# A nanobody against a bacterial DUF4352 domain

The surface this nanobody covers belongs to a bacterial DUF4352 domain-containing protein. It consists mostly of loops and the ends of neighbouring strands, with an acidic stretch beside a patch rich in proline and glycine. Every structure and binding outcome here is a prediction drawn from modelled complexes, and none is measured.

Target sequence: MKLTSAMLADAAQVTAGKLYVLGGAFDTITARSFPVVYRSLAVVLVAEVGPSDRNRDLSLRIALFDEDGGDMGVESLGNLRVGAPASIPAGAATVVPLVGAFGNVRFPGPGGYVFVVEHEGGELARIPFRLRLAP

Starting nanobody: QLQLVESGGGLVQAGGSLRLSCTASGSTYRMGWFRQGPGKEREFVAYIGRSGIYKYYADSVKGRFTISRDNAKNTLYLQMNSLKSEDTAVYYCAAAGPGFSAALVWGKGTRVTVSS

The predicted pose of the binder on its target:
Amino acid sequence: MKLTSAMLADAAQVTAGKLYVLGGAFDTITARSFPVVYRSLAVVLVAEVGPSDRNRDLSLRIALFDEDGGDMGVESLGNLRVGAPASIPAGAATVVPLVGAFGNVRFPGPGGYVFVVEHEGGELARIPFRLRLAP
Amino acid sequence: QLQLVESGGGLVQAGGSLRLSCTASGSTYRMGWFRQGPGKEREFVAYIGRSGIYKYYADSVKGRFTISRDNAKNTLYLQMNSLKSEDTAVYYCAAAGPGFSAALVWGKGTRVTVSS
């Protein structure tokens, strides 16, 4: 399994197999003061599930760290399973949109942060972003 | 439970310098200085990552204040130079403890008064 896209958004959901994204693809959050609670934050992923990963449970972990590798105590665990119907061509991959939603994320100060996406102990993606104090 | 004790506050003339210290009772991750002036909301001053490499400052203090830390002593510093009357405030040390922590623990504060 691999990711073809990974980004931040203010909100996102998957409905009827489609991904809906509000306020996506940013890398900087501006806050008026610190510490700050960011009310709604989404990690948006598009996975490509190949033949060897069909018909098994695929685990995902999304976790937040600061730029020094400090654990922010924010995580989401997910599991997905993709079947192998006979109508799918041999060797074909399936595209699966995924959303990790995070409410009320606490940021103690400005600086760099990163969401890390893991699968079976291996890193699939890093989504770096920054918190800045408004002028 | 993590405890933070600030020291080094006092009365100083405008243009003068002062060095604040904050000693933590144990290991800390990210640390920062905040201040609250008379009749004002608490505001961010400076922030330093666990490694001491990544440092951030409010625009109002950039170039005048320097944040640093000594992890062997569990101590945070704020060197304040070219002090102005608008720097008058109670200065608070804040820190995240070890483990999962986006939350800050706060010290009781140290008062800085800058006279004209």

Numbering runs sequentially along each chain and follows no antibody scheme. Each step makes a substitution in the incumbent, the best design so far, and is judged against it.

## The binder's CDR3 loop

The first step, F100N, replaces a binder phenylalanine that rests on the target's Gly73. I'd call it a large predicted gain in binding, and it becomes the incumbent. Asn100 only grazes the target's Asp71 and Met72, but its surroundings shift. Binder Ser101 gains a hydrogen bond to target Asp66, and binder Arg30 leaves target Pro108 and forms salt bridges with Glu67 and Asp68. Binder Ser51 loses its bonds to that same Asp68. A small polar residue may let the loop settle better against this acidic edge.

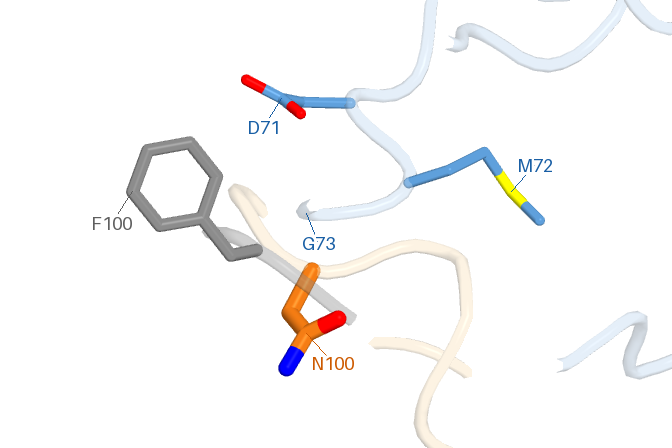
F100N, with the old side chain in gray, the new one in orange, and target Asp71, Met72 and Gly73 in blue. In every panel, a dashed line is a polar contact in that particular model; only those that persist from model to model count as bonds in the text.

A102W changes a binder alanine that lies against target Met72. Predicted affinity goes down. The tryptophan keeps that contact and also reaches target Arg106, so the contacts alone don't explain the loss, though its bulk may be awkward here.

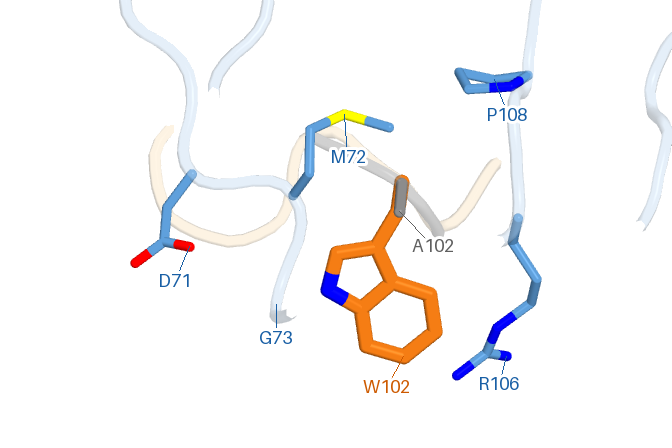
A102W beside target Met72, Arg106 and Pro108.

A102E gives the same alanine's place on target Met72 to glutamate. Modelled binding is far worse than the incumbent's. Glu102 leaves the methionine and hardly reaches target Arg106, while binder Arg30 loses its salt bridges to target Glu67 and Asp68. Taken with the tryptophan, this suggests a site suited to a small, uncharged side chain.

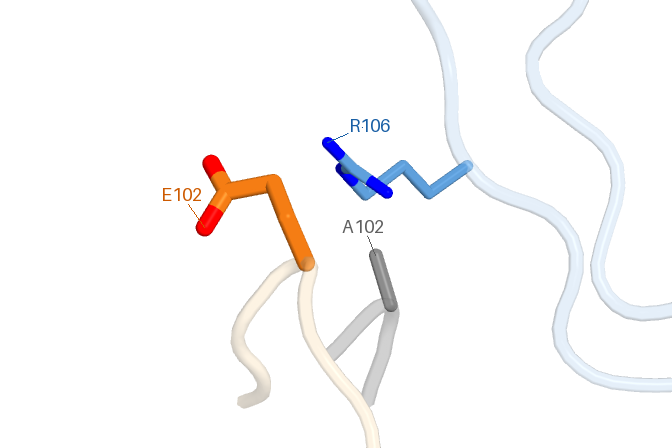
A102E near target Arg106, with the old binder laid onto the new pose.

G99A adds a methyl group to a binder glycine that just brushes target Asp71. With the incumbent as baseline, expected affinity holds level, and the glycine stays. Ala99 makes no lasting contact with the target, which probably explains the indifference.

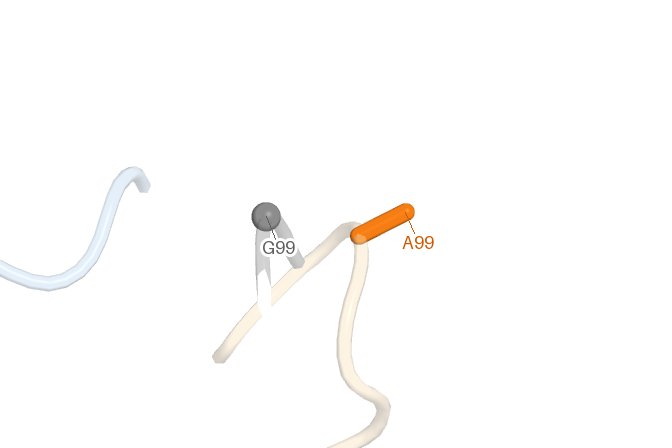
G99A, with no target residue close enough to be drawn.

## CDR1, CDR2 and their flanks

Y56F removes the hydroxyl from binder Tyr56, which hydrogen-bonds to target Glu67 and Arg130 and lays its ring over Pro110 and Gly111. I'd call this a heavy loss for predicted binding. Phe56 keeps the ring contacts but forms neither hydrogen bond, and binder Tyr47 slips off target Pro108. The hydroxyl, which can both donate and accept a hydrogen bond, seems well matched to an acid and a base lying side by side.

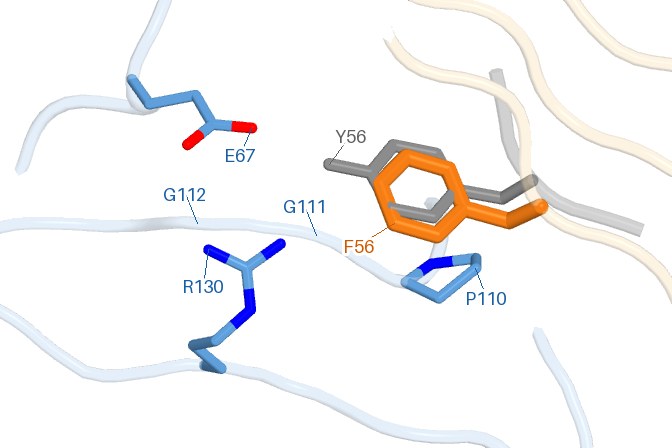
Y56F among target Glu67, Pro110, Gly111 and Arg130.

Y56R puts arginine in place of that tyrosine, between target Glu67 and Arg130. The affinity prediction drops sharply. The variant has no reliable modelled pose, so I can't assign it contacts. A positive charge might suit the glutamate, but it would also sit close to the target's arginine.

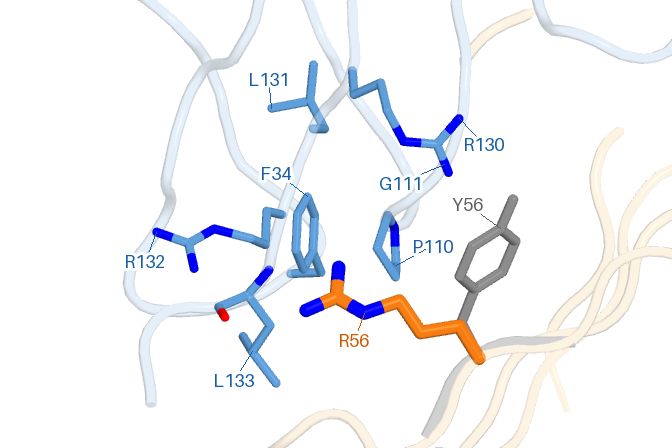
Y56R laid onto the earlier design's pose, near target Pro110, Gly111 and Arg130.

R30N shortens binder Arg30, which leans on target Asp66 and Glu67 and pairs its charge with Glu67 and Asp68. Computed binding is weaker than the incumbent's. Asn30 hydrogen-bonds to target Asp66, but the salt bridges vanish, as does the bond from binder Ser101 to that aspartate. Binder Ser51 regains its bonds to target Asp68, apparently too little to replace a long cation among acids.

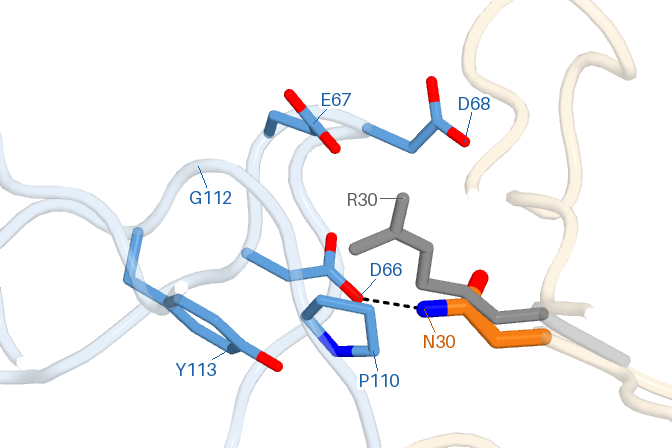
R30N facing target Asp66, Glu67, Asp68 and Tyr113.

R50K alters binder Arg50, which lies against target Asp68 and bonds to it through its own backbone. Relative to the incumbent, predicted affinity is about unchanged, and the arginine is retained. Lys50 preserves both the backbone bond and the positive charge, which may be most of what matters here.

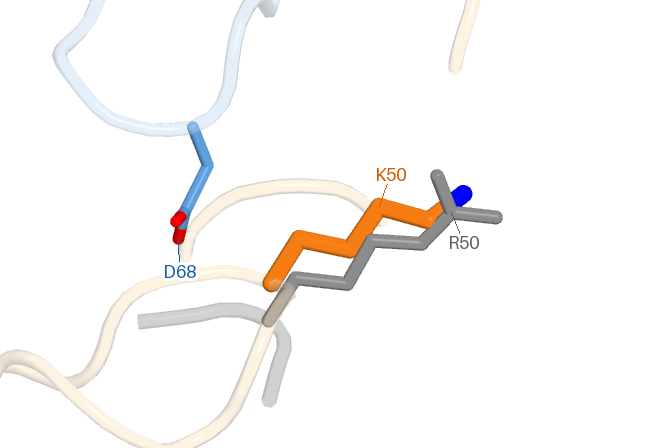
R50K next to target Asp68.

Y56K tries lysine where the binder's tyrosine links target Glu67 and Arg130. I'd call it a loser by a wide margin in predicted binding. As with arginine, the complex cannot be placed with confidence. My inference is that a flexible cation is a poor stand-in for a rigid ring tipped with a hydroxyl.

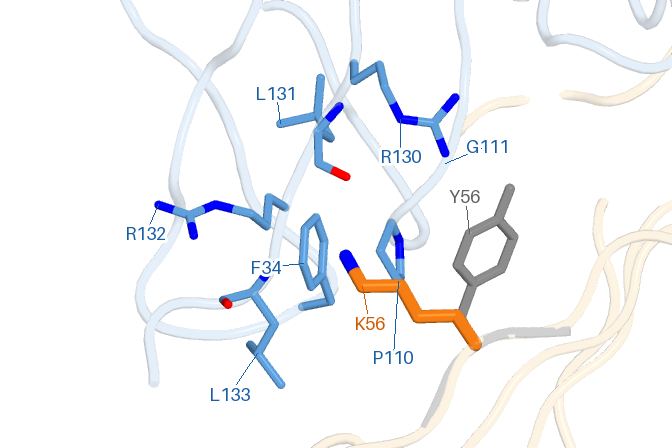
Y56K laid onto the earlier design's pose, near target Pro110, Gly111 and Arg130.

Y54R exchanges a binder tyrosine that sits against target Glu67. The affinity prediction comes back flat, so the incumbent stands. Arg54 keeps the contact and adds a salt bridge to the glutamate. The cost of pulling water away from both charges may cancel what their pairing earns.

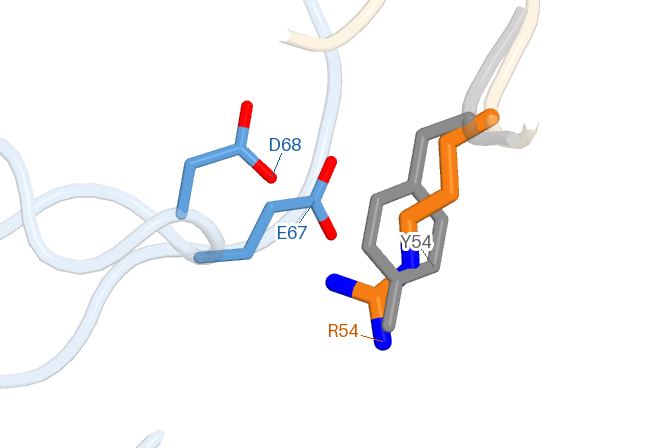
Y54R beside target Glu67 and Asp68.

G49Y places a large ring at binder Gly49, which only skims target Asp68. Modelled binding falls far below the incumbent's. Tyr49 presses on target Asp66, Glu67 and Asp68 and hydrogen-bonds to Tyr113 and the backbone of Pro110. However, binder Arg30 loses its salt bridges. The ring probably intrudes on space the arginine uses, so the added contacts come at a high price.

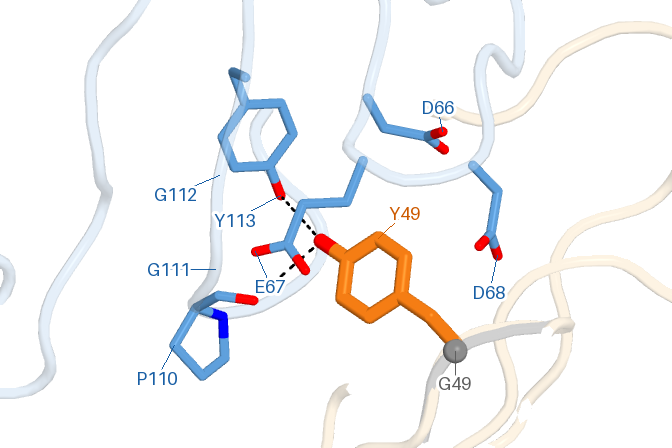
G49Y among target Asp66, Glu67, Asp68, Pro110 and Tyr113.

## The rim around target Arg106 and Gly70 to Gly73

A103W enlarges a binder alanine that has no persistent target contact. Against the incumbent, it lowers expected affinity substantially. Trp103 reaches target Arg106, while binder Arg30 loses its salt bridge to target Asp68. Making room for the indole may disturb the seating of CDR3, though the contact changes look modest for so large a loss.

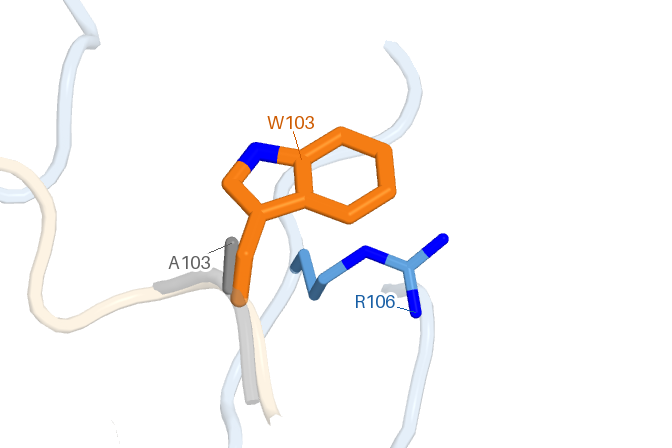
A103W beside target Arg106.

N100V swaps the binder asparagine that lightly touches target Asp71 and Met72 for valine. I'd call this a predicted loss, and Asn100 stays. Val100 makes a backbone-to-backbone hydrogen bond with target Gly73, but binder Arg30 gives up its salt bridges to target Glu67 and Asp68. Those bridges are also absent with phenylalanine here, so hydrophobic residues may favour a less useful arrangement.

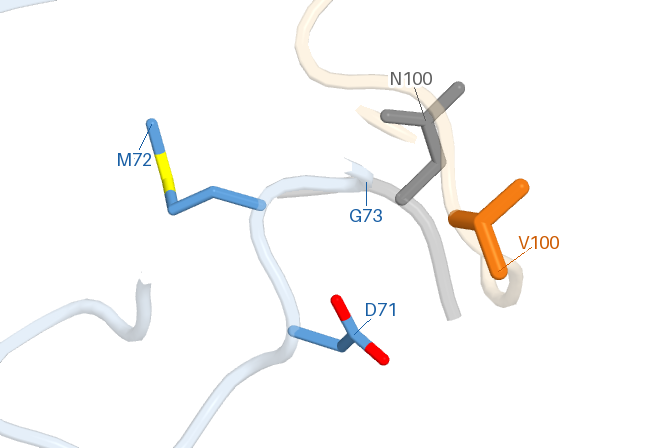
N100V alongside target Asp71, Met72 and Gly73.

Y29L replaces the binder tyrosine resting on target Gly70. Predicted affinity goes up, making F100N+Y29L the incumbent. Leu29 has no stable contact with the target, but binder Arg50 gains a hydrogen bond to the backbone of target Asp68. The benefit looks indirect: removing the ring may let the neighbouring loops fit the acidic stretch better.

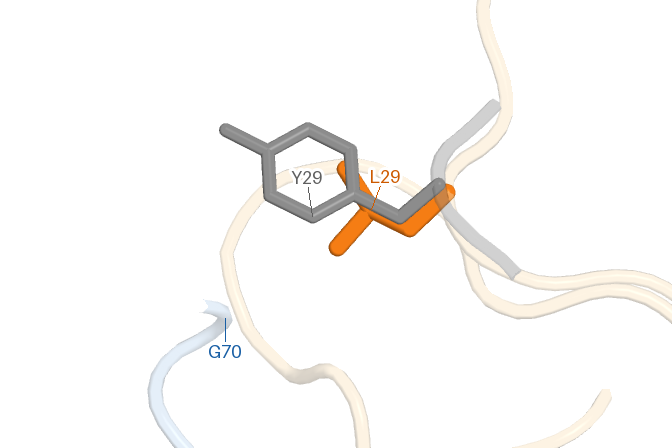
Y29L near target Gly70.

## The hydrogen bonds to target Asp66 and Glu67

S101H changes binder Ser101, which hydrogen-bonds to target Asp66, touches Gly70 and pairs backbones with Asp71. Computed binding is worse than that of the new incumbent. His101 keeps all of these and also leans on target Asp66, but binder Arg50 loses its new bond to the backbone of target Asp68. The larger side chain may nudge the acidic loop out of position.

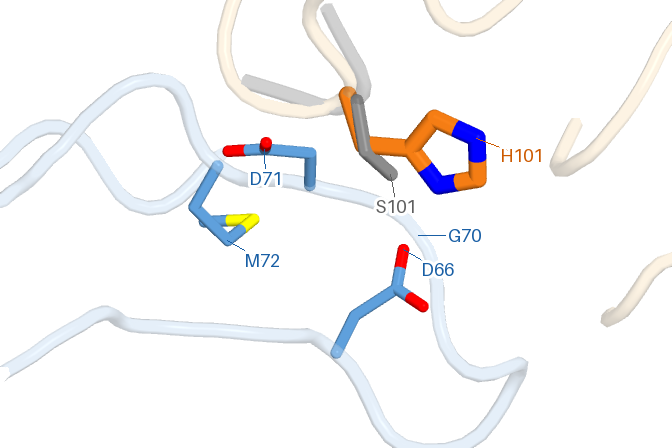
S101H with target Asp66, Gly70, Asp71 and Met72.

Y56F returns, now with Leu29 in the binder, again removing the hydroxyl that bonds to target Glu67 and Arg130. With the incumbent as baseline, predicted affinity falls steeply. Phe56 still covers target Pro110 and Gly111, but its hydrogen bonds are gone, and binder Arg50, Ser101 and Trp106 also lose contacts. Seeing this in both backgrounds strengthens the case for the hydroxyl.

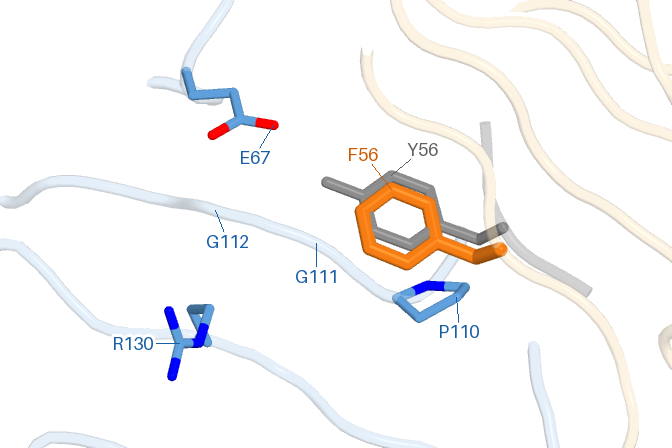
Y56F among target Glu67, Pro110, Gly111 and Arg130.

S101N puts an amide where the binder's serine meets target Asp66, Gly70 and Asp71. I'd call it a setback for modelled binding. Asn101 reproduces the serine's contacts, yet binder Arg50 again loses its bond to the backbone of target Asp68. Both replacements are larger than serine, so I suspect that size matters as well as hydrogen bonding.

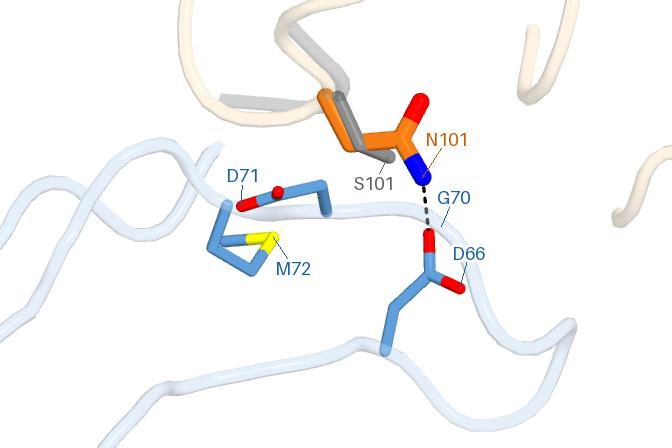
S101N with target Asp66, Gly70, Asp71 and Met72.

Y56T offers a hydroxyl on a short side chain in place of the binder tyrosine that spans target Pro110 and Gly111 to reach Glu67 and Arg130. The affinity prediction is far down. Thr56 touches only target Pro110, and binder Tyr47 and Tyr54 lose contacts too. A hydroxyl apparently helps only when it is held far enough out to reach its partners.

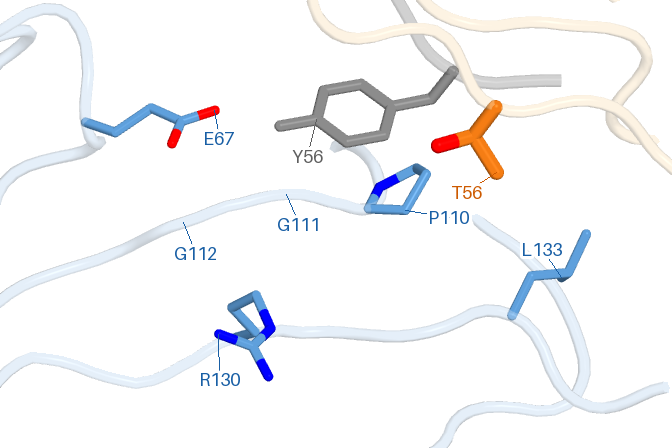
Y56T near target Glu67, Pro110, Gly111 and Arg130.

## The whole interface

The best design is F100N+Y29L, with a confidently modelled interface and far better predicted binding than the starting nanobody.

Final sequence: QLQLVESGGGLVQAGGSLRLSCTASGSTLRMGWFRQGPGKEREFVAYIGRSGIYKYYADSVKGRFTISRDNAKNTLYLQMNSLKSEDTAVYYCAAAGPGNSAALVWGKGTRVTVSS

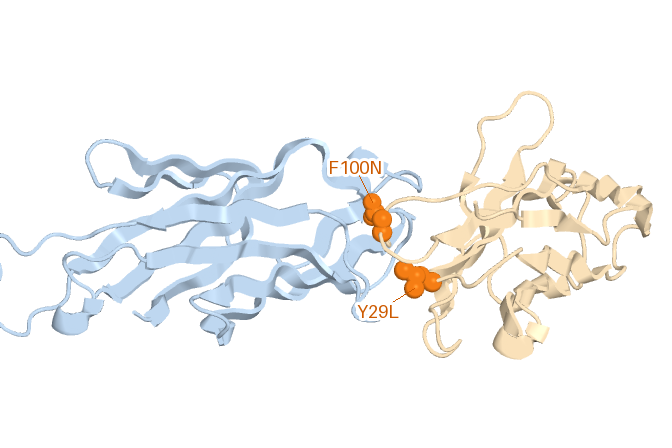
The final complex, with the target in pale blue, the binder in pale orange and the side chains that differ from the start as orange spheres.

The predictions favour a binder that meets the target's acidic Asp66 to Asp68 stretch with well-placed polar groups. On the binder, that means tyrosine at 56 to link target Glu67 and Arg130, serine at 101, and arginine at 30. That arginine's partners vary between models; in the final one it pairs with target Asp66 and hydrogen-bonds to Tyr113. Binder position 50 tolerates lysine, and 54 tolerates arginine.

Alongside, binder Phe34, Phe44, Tyr47, Leu104 and Trp106 cover the nonpolar patch around target Phe34, Pro35, Pro108, Pro110 and Leu133, although no step tests them directly.

At the binder's rim, the predictions prefer asparagine to a hydrophobic residue at 100, and leucine to tyrosine at 29. They argue against bulk at 49, 101, 102 and 103, and against an acid at 102. Both retained substitutions reduce their own contact with the target, so any added contact is best weighed against the hydrogen bonds and salt bridges it might displace.